Engineer: The target is a putative pre-16S rRNA nuclease from Bacteria candidate phyla: MKSLFMRILAIDLGIKSVGLAISGPLEIPQPLKCISRRDIFEKLKNIIDEYSVRLIVVGLPLMLGGKEGKMARDARRFATQIEERLGIKTKLVDERFSTEEANRILQEKGIKWDEDSISALLILERYLEEHSN

The starting minibinder is: MSEIKVLVAERFKMLFMKKVKSLKGNRELQVKVLKKKIELYIGLEGAEEIRKEARELKEEVEKASEEELIENAKKVVVLVNKYFAAQ

Backbone model:
């Protein structure tokens, strides 16, 4: 039964690339390598199948002051397309500051990893903290 | 890769300890949070030493006073780190 390995995937939607993080194994959040936006829904389908993803969390890049601009509207459309095309439930998570915090973490630790995927890790952590699960 | 594993472990410890500490005064909820995490490791296939440690820790948590639950939370972090180090 695949429900024993169901995971939550977090997405930081960028212009050219997509940051990724997964809640697993055993519900410990981990970053994945980022992927390009080309053929994104086909790539996401493969990831969903490989990791048995049941929920996708999409970062909501609000503008300074909390207002939605073009990028936030794009993220909302992307989440809707995930649900319609791939059949996976989505949630939107406020990601203001996650990009700057991801950069700070990578610089302070000297880690060579995709900044967008560390941002997705932070988005996933925030979602999990708010839902206690 | 080892650098990212260290980051993941450090963030798990920080967030897990913060969650348990935030529940100060609610022993029953602290126990629930600890047991939920431990039970994932009891259910592993293989990894017999990890599973044995998880079962023992679960029993310890069920009997623990609130003062002891912070130390139990640290033991959960150690258990998790042992599993990921073996992967």
């Amino acid at each position: 039964m695949k429900s024993l390995f169901m995971r939550i995937l977090a997405i930081d939607l960028g212009i050219k690339s997509v940051g990724l993080a997964i809640s697993g194994p055993l519900e410990i959040p981990q970053p994945l390598k980022c992927i390009s936006r080309r053929d994104i829904f086909e790539k996401l389908k493969n990831i969903i199948d490989e990791y048995s993803v049941r929920l996708i969390v999409v970062g909501l890049p609000l503008m300074l002051g909390g207002k939605e601009g073009k990028m936030a509207r794009d993220a909302r459309r992307f989440a809707t397309q995930i649900e319609e095309r791939l059949g996976i439930k989505t949630k939107l998570v406020d990601e203001r500051f996650s990009t700057e915090e991801a950069n700070r973490i990578l610089q302070e630790k000297g880690i060579k990893w995709d900044e967008d995927s560390i941002s997705a890790l932070l988005i996933l952590e925030r979602y999990l903290e708010e839902h206690s699960n | 890769m080892s650098e990212i594993k260290v980051l993941v472990a450090e963030r798990f410890k920080m967030l897990f300890m913060k969650k348990v500490k935030s529940l100060k005064g609610n022993r029953e909820l602290q126990v629930k949070v600890l047991k939920k995490k431990i039970e994932l490791y009891i259910g592993l296939e293989g990894a017999e030493e990890i599973r044995k440690e998880a079962r023992e820790l679960k029993e310890e948590v069920e009997k623990a006073s609130e003062e002891e639950l912070i130390e139990n939370a640290k033991k959960v972090v150690v258990l998790v780190n042992k599993y990921f180090a073996a992967q």

How does it sit?

Analyst: All structures and binding outcomes here are computed, not measured. On binder helix 1, Ile4, Leu7, Val8, Phe12 and Leu15 rest against the target, while Glu10, Arg11 and Lys18 form salt bridges with target Lys109, Glu125 and Glu129. Helices 2 and 4 gather around target Pro25 through Ile28.

Engineer: Take Val8Gln/Glu10Gly/Leu15Phe. The original residues meet target Gln30, Lys109 and Glu125, respectively.

Analyst: That mutant is computed to be strongly unfavorable. Gln8 hydrogen-bonds to the target's Pro29 backbone and Phe15 reaches its Glu129, but Gly10 loses the salt bridge and may loosen the helix.

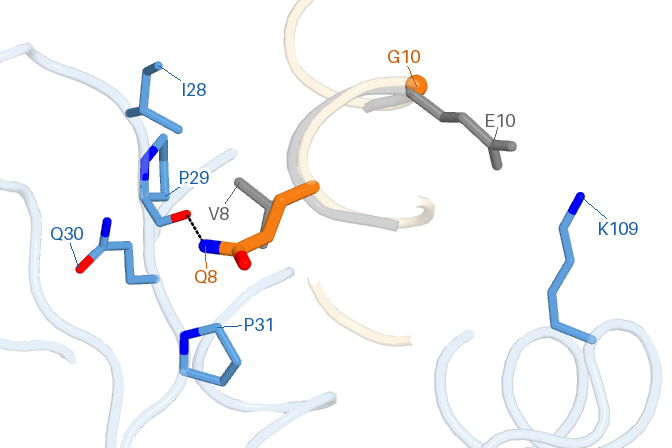
Val8Gln/Glu10Gly near target Gln30 and Lys109, with old side chains gray, new ones orange and target residues blue. Only one of the repeated predictions is pictured each time, with dashes for its possible hydrogen bonds; the text goes by what most predictions agree on, which may be fewer bonds.

Engineer: And Glu3Pro/Asn72Leu? Glu3 grazes target Gly110, Ile111 and Lys112; Asn72 has no steady contact.

Analyst: The pair is computed to be favorable and becomes the parent, the design carried forward. Pro3 only brushes target Ile111 and Leu72 stays off the interface, so contacts don't explain the gain.

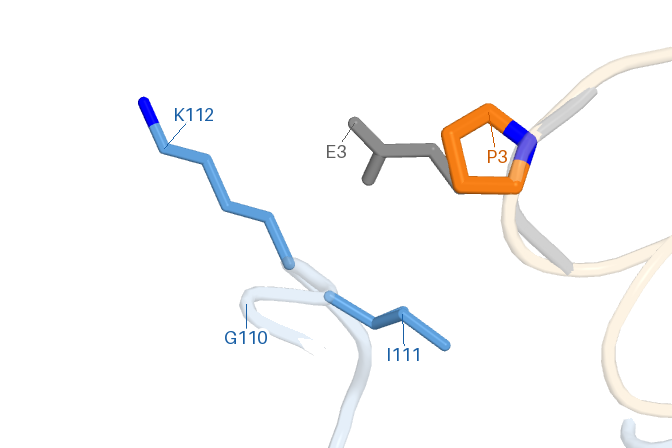
Glu3Pro beside target Gly110, Ile111 and Lys112.

Engineer: What about Lys37Tyr/Tyr41Ile/Phe84Ser? Lys37 skims target Leu26 and Glu27, Tyr41 meets its Leu26, and Phe84 its Ile28 and Gln30.

Analyst: The result is computed to be neutral, so the parent stays. Tyr37 and Ile41 lie against target Leu26, while Ser84 disengages. A new salt bridge from binder Lys36 to target Glu27 may help compensate.

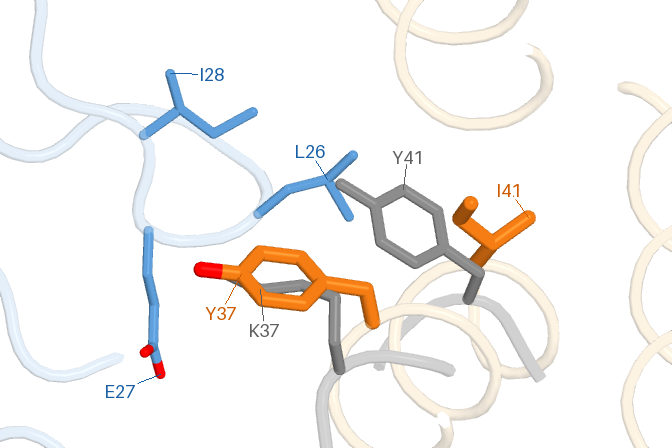
Lys37Tyr/Tyr41Ile with target Leu26, Glu27 and Ile28.

Engineer: And Tyr41Ile/Lys52Arg/Phe84Tyr? Those same aromatics change, along with Lys52, which lacks a target partner.

Analyst: This is computed to be favorable and becomes the parent. Ile41 keeps target Leu26, while binder Tyr84 and Lys37 hydrogen-bond to the target backbone at Pro25 and Leu26. Securing that loop may help, though no mutation earns sole credit.

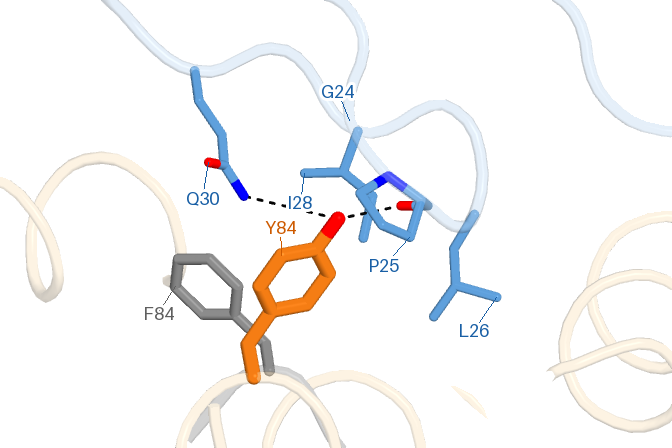
Phe84Tyr near target Pro25, Leu26 and Ile28.

Engineer: How does Lys37Met/Val80Ile fare? Lys37 makes that backbone bond, and Val80 touches target Leu26 and Ile28.

Analyst: It is computed to be unfavorable. Methionine's side chain cannot donate the hydrogen bond, and Ile80 loses target Ile28. Either loss could matter.

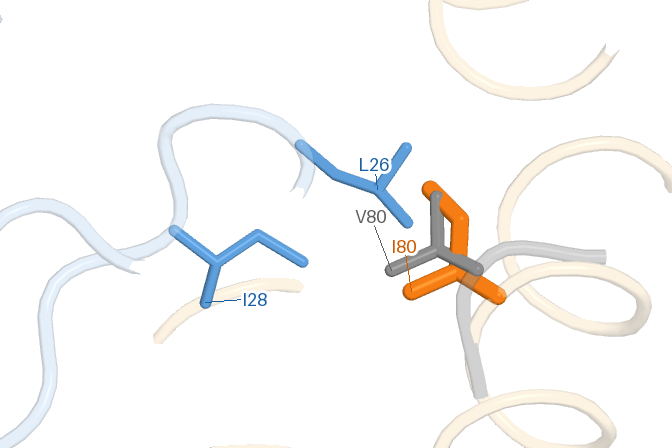
Val80Ile beside target Leu26 and Ile28.

Engineer: Glu10Met/Arg11Tyr changes the partners of target Lys109 and Glu125. What happens?

Analyst: The change is computed to be strongly unfavorable. The pose shifts, with Met10 against target Lys109 and Ile111, and Tyr11 against target Ile105, Ile118 and Leu121. Added hydrophobic contact apparently cannot replace the salt bridges.

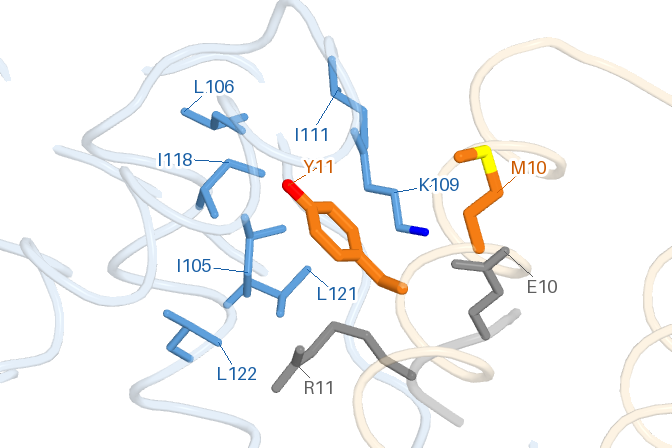
Glu10Met/Arg11Tyr among target Ile105, Lys109, Ile118 and Leu121.

Engineer: Consider Ile4Thr/Leu15Tyr. Ile4 sits against target Pro31 and Trp113, Leu15 against target Glu125.

Analyst: That is computed to be strongly unfavorable. Tyr15 keeps its partner, but Thr4 loses target Trp113, and binder Tyr84 loses its backbone bond. Threonine may be too small and polar for the tryptophan face.

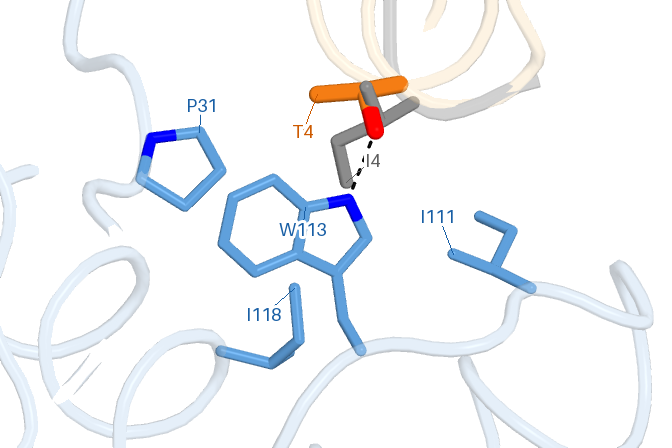
Ile4Thr near target Pro31 and Trp113.

Engineer: And Ile4Phe/Leu15Arg, at those same contacts?

Analyst: This mutant is computed to be unfavorable. Arg15 hydrogen-bonds to the target's Glu125 backbone, but Phe4 also misses its Trp113, suggesting that shape matters alongside hydrophobicity.

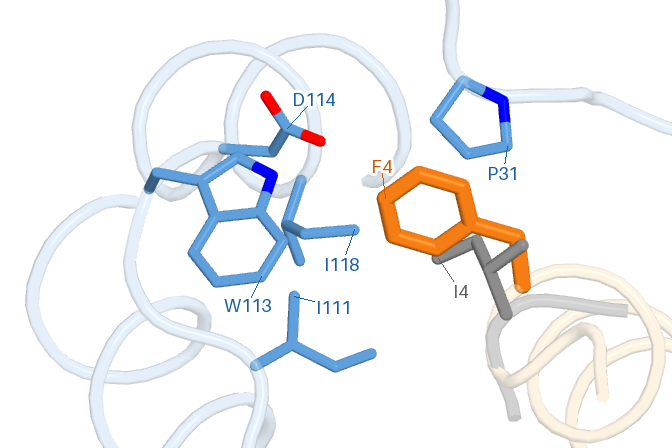
Ile4Phe near target Pro31, Trp113 and Ile118.

Engineer: What of Lys37Gly/Tyr84Leu? Both original residues bond to the target loop's backbone, and Tyr84 also touches target Pro25 and Ile28.

Analyst: Together they are computed to be strongly unfavorable. The binder cannot be placed reliably, so its contacts are unknown. Neither new side chain can hydrogen-bond, and glycine may weaken helix 2.

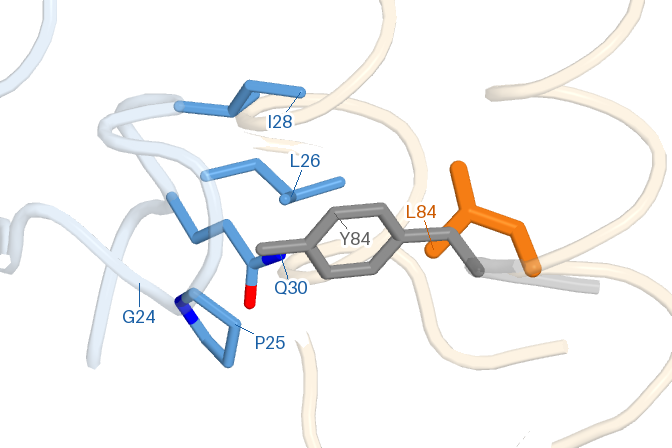
Tyr84Leu, laid onto the parent's pose, near target Pro25 and Ile28.

Engineer: And Leu7Met/Phe12Leu/Leu40His? Leu7 meets target Ile105 and Ile111, Phe12 its Ile28, and Leu40 its Leu4, Leu26 and Glu27.

Analyst: The combination is computed to be strongly unfavorable. Met7 adds target Leu121 and Leu12 keeps its partner, but His40 makes only glancing contact. Poorer nonpolar packing there may contribute.

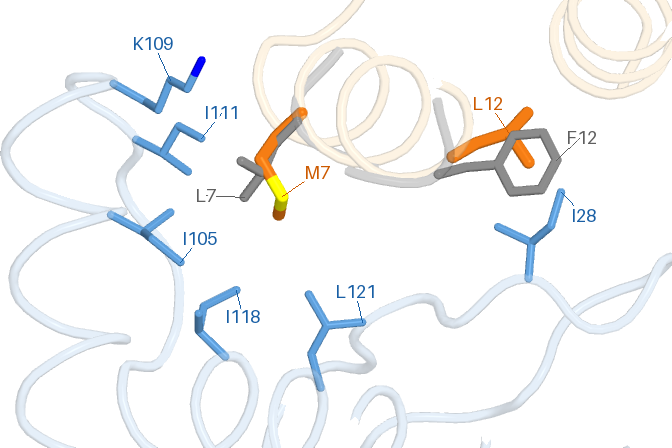
Leu7Met/Phe12Leu with target Ile28, Ile105, Ile111 and Leu121.

Engineer: What does Lys5Asn/Val6Arg do? Neither original residue steadily touches the target.

Analyst: It is computed to be favorable and is carried forward. Neither replacement engages the target, and binder Tyr84 even loses its backbone bond, so the contacts leave this gain unexplained.

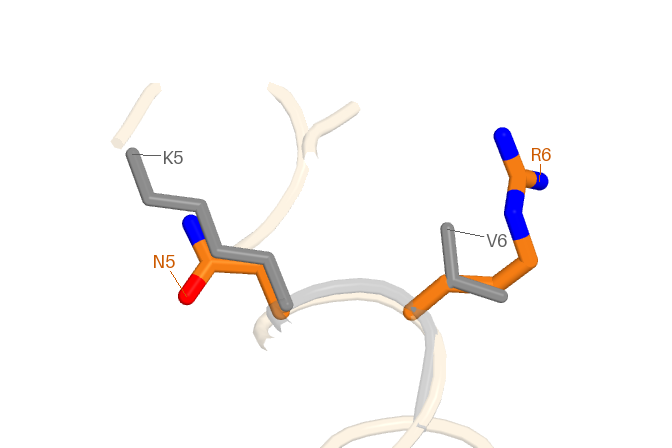
Lys5Asn/Val6Arg, with no target residue near enough to draw.

Engineer: How about Leu40Arg/Tyr84Phe? Leu40 now lies against target Phe5, Leu26 and Glu27, and Tyr84 against target Ile28.

Analyst: The effect is computed to be neutral, leaving the parent unchanged. Arg40 keeps those partners and forms a salt bridge with target Glu27; Phe84 adds target Gln30. Arginine's hydrocarbon stem may stand in for leucine.

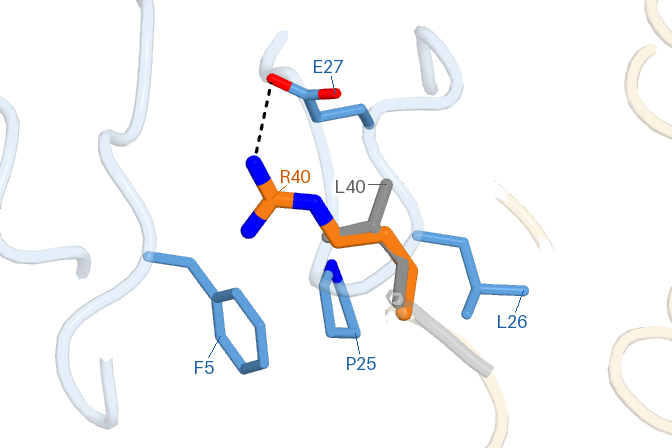
Leu40Arg beside target Phe5, Leu26 and Glu27.

Engineer: And Leu40Val/Val80Phe? Leu40 sits as before, and Val80 touches target Ile28.

Analyst: That pair is computed to be strongly unfavorable. Val40 loses target Phe5. Phe80 reaches target Leu26 while binder Lys37 and Ile41 let go of it, suggesting that the ring crowds this site.

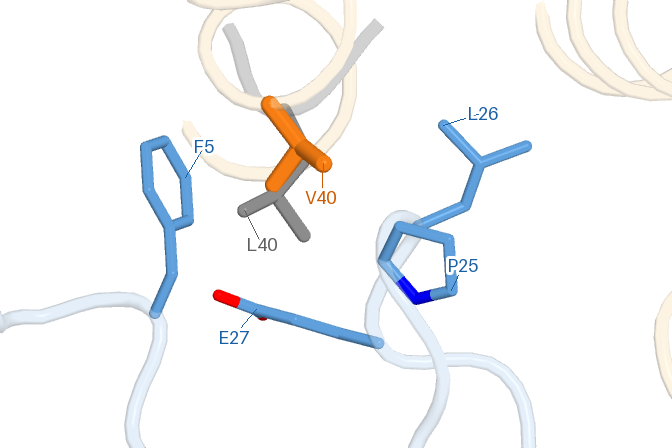
Leu40Val near target Phe5, Leu26 and Glu27.

Engineer: What about Phe12Leu/Gly43Ser? Phe12 covers target Ile28, and Gly43 has no lasting contact.

Analyst: It is computed to be unfavorable. Leu12 still meets target Ile28, and Ser43 has no partner. Leucine may cover less surface, or the end of helix 2 may prefer glycine; the contacts don't settle it.

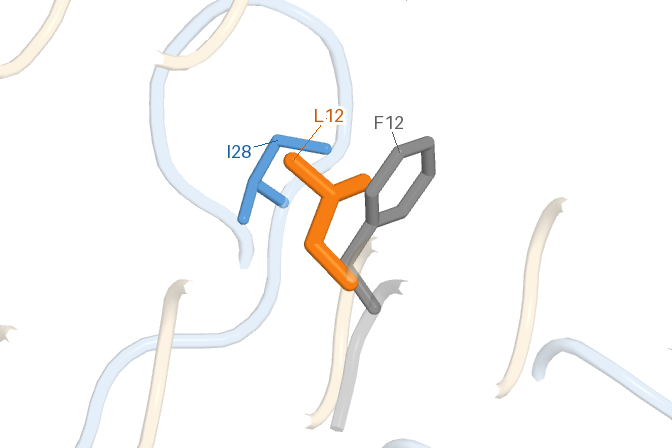
Phe12Leu beside target Ile28.

Engineer: And Leu40Thr/Tyr83His? Leu40 touches target Phe5, Leu26 and Glu27, and Tyr83 its Pro25 and Leu26.

Analyst: This is computed to be neutral and isn't kept. Contact with target Phe5 and Pro25 falls away at these positions, but both retain its Leu26. Since threonine is about valine's size, Val80Phe looks the likelier cause of the Leu40Val/Val80Phe result.

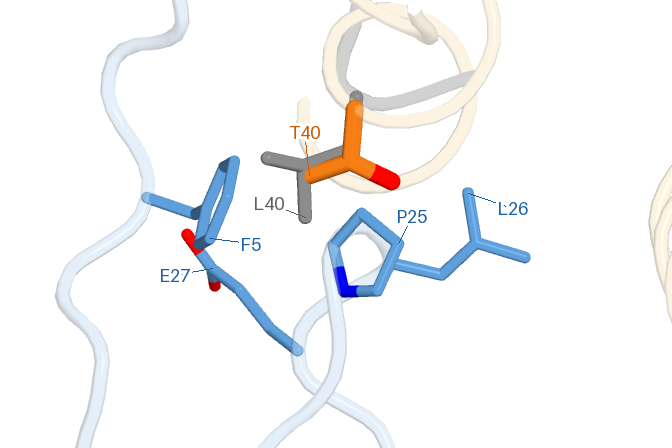
Leu40Thr with target Phe5, Leu26 and Glu27.

Engineer: Consider Arg11Ala/Lys36His/Leu44Val. Arg11 and Lys36 pair with target Glu125 and Glu27, and Leu44 rests on target Pro25 and Leu26.

Analyst: The set is computed to be unfavorable. His36 hydrogen-bonds to target Glu27, while Ala11 and Val44 merely graze target Leu121 and Leu26. Lost charge pairing and thinner packing could both contribute.

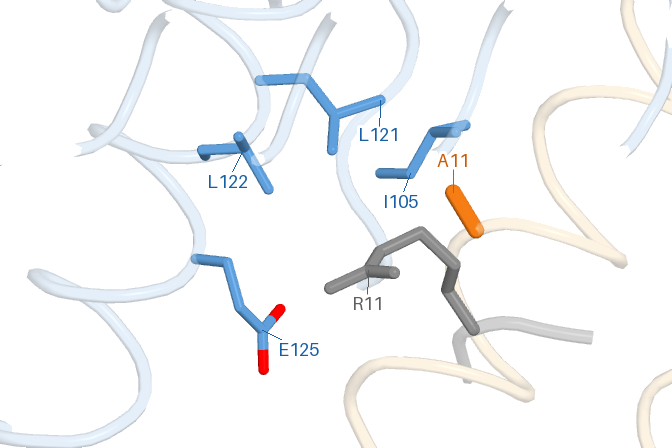
Arg11Ala near target Leu121 and Glu125.

Engineer: And Lys19Arg/Asn26Ser/Ser65Lys? Lys19 hydrogen-bonds to target Ser132 and Asn133; the others occupy loops without steady contacts.

Analyst: The mutant is computed to be neutral, so the parent stands. Arg19 touches target Ser132 and bonds to its Asn133, probably doing much the same job as lysine.

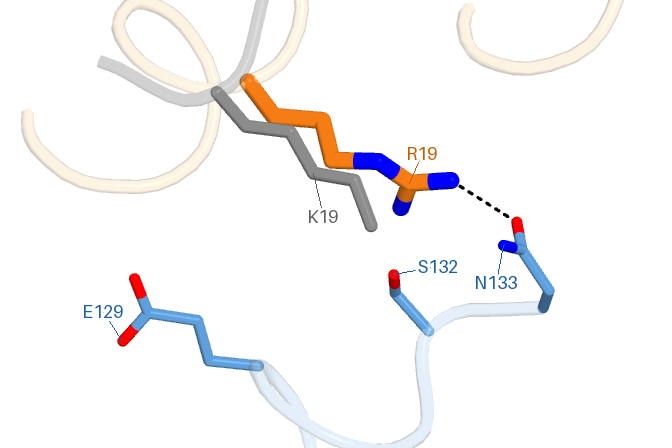
Lys19Arg near target Glu129, Ser132 and Asn133.

Engineer: Which design is best overall?

Analyst: Glu3Pro/Lys5Asn/Val6Arg/Tyr41Ile/Lys52Arg/Asn72Leu/Phe84Tyr is computed to be strongly favorable against the start, with a confidently predicted interface. Its sequence is: MSPINRLVAERFKMLFMKKVKSLKGNRELQVKVLKKKIELIIGLEGAEEIRREARELKEEVEKASEEELIELAKKVVVLVNKYYAAQ

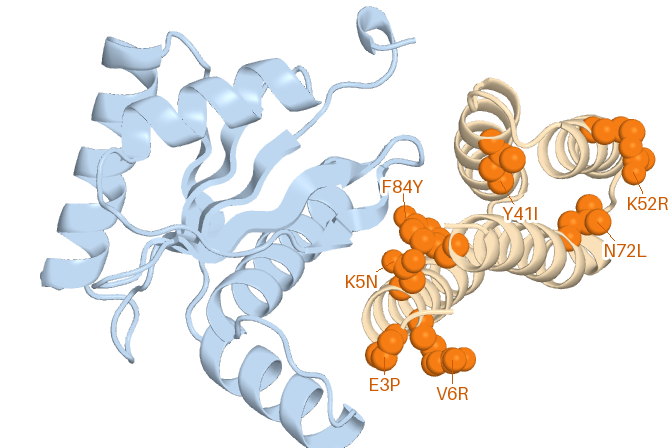
The final complex, with the target pale blue, the binder pale orange and mutated side chains as orange spheres.

Engineer: So what does this target want?

Analyst: The predictions favor nonpolar packing bordered by complementary charges. On binder helix 1, that means Ile4 against target Pro31 and Trp113, Leu7 against target Ile105 and Ile111, and Phe12 over target Ile28, with Glu10 and Arg11 pairing with target Lys109 and Glu125.

Around target Pro25 through Ile28, they favor the binder's aliphatic Ile41 and Leu44, compact Val80, and Lys37 as a donor to the backbone. Binder position 84 accepts tyrosine or phenylalanine, and positions 40 and 83 allow some variety.

They argue against removing the charges at binder positions 10 and 11, enlarging positions 15 or 80, and introducing glycine into helices. Because mutations come in groups, each preference remains an inference.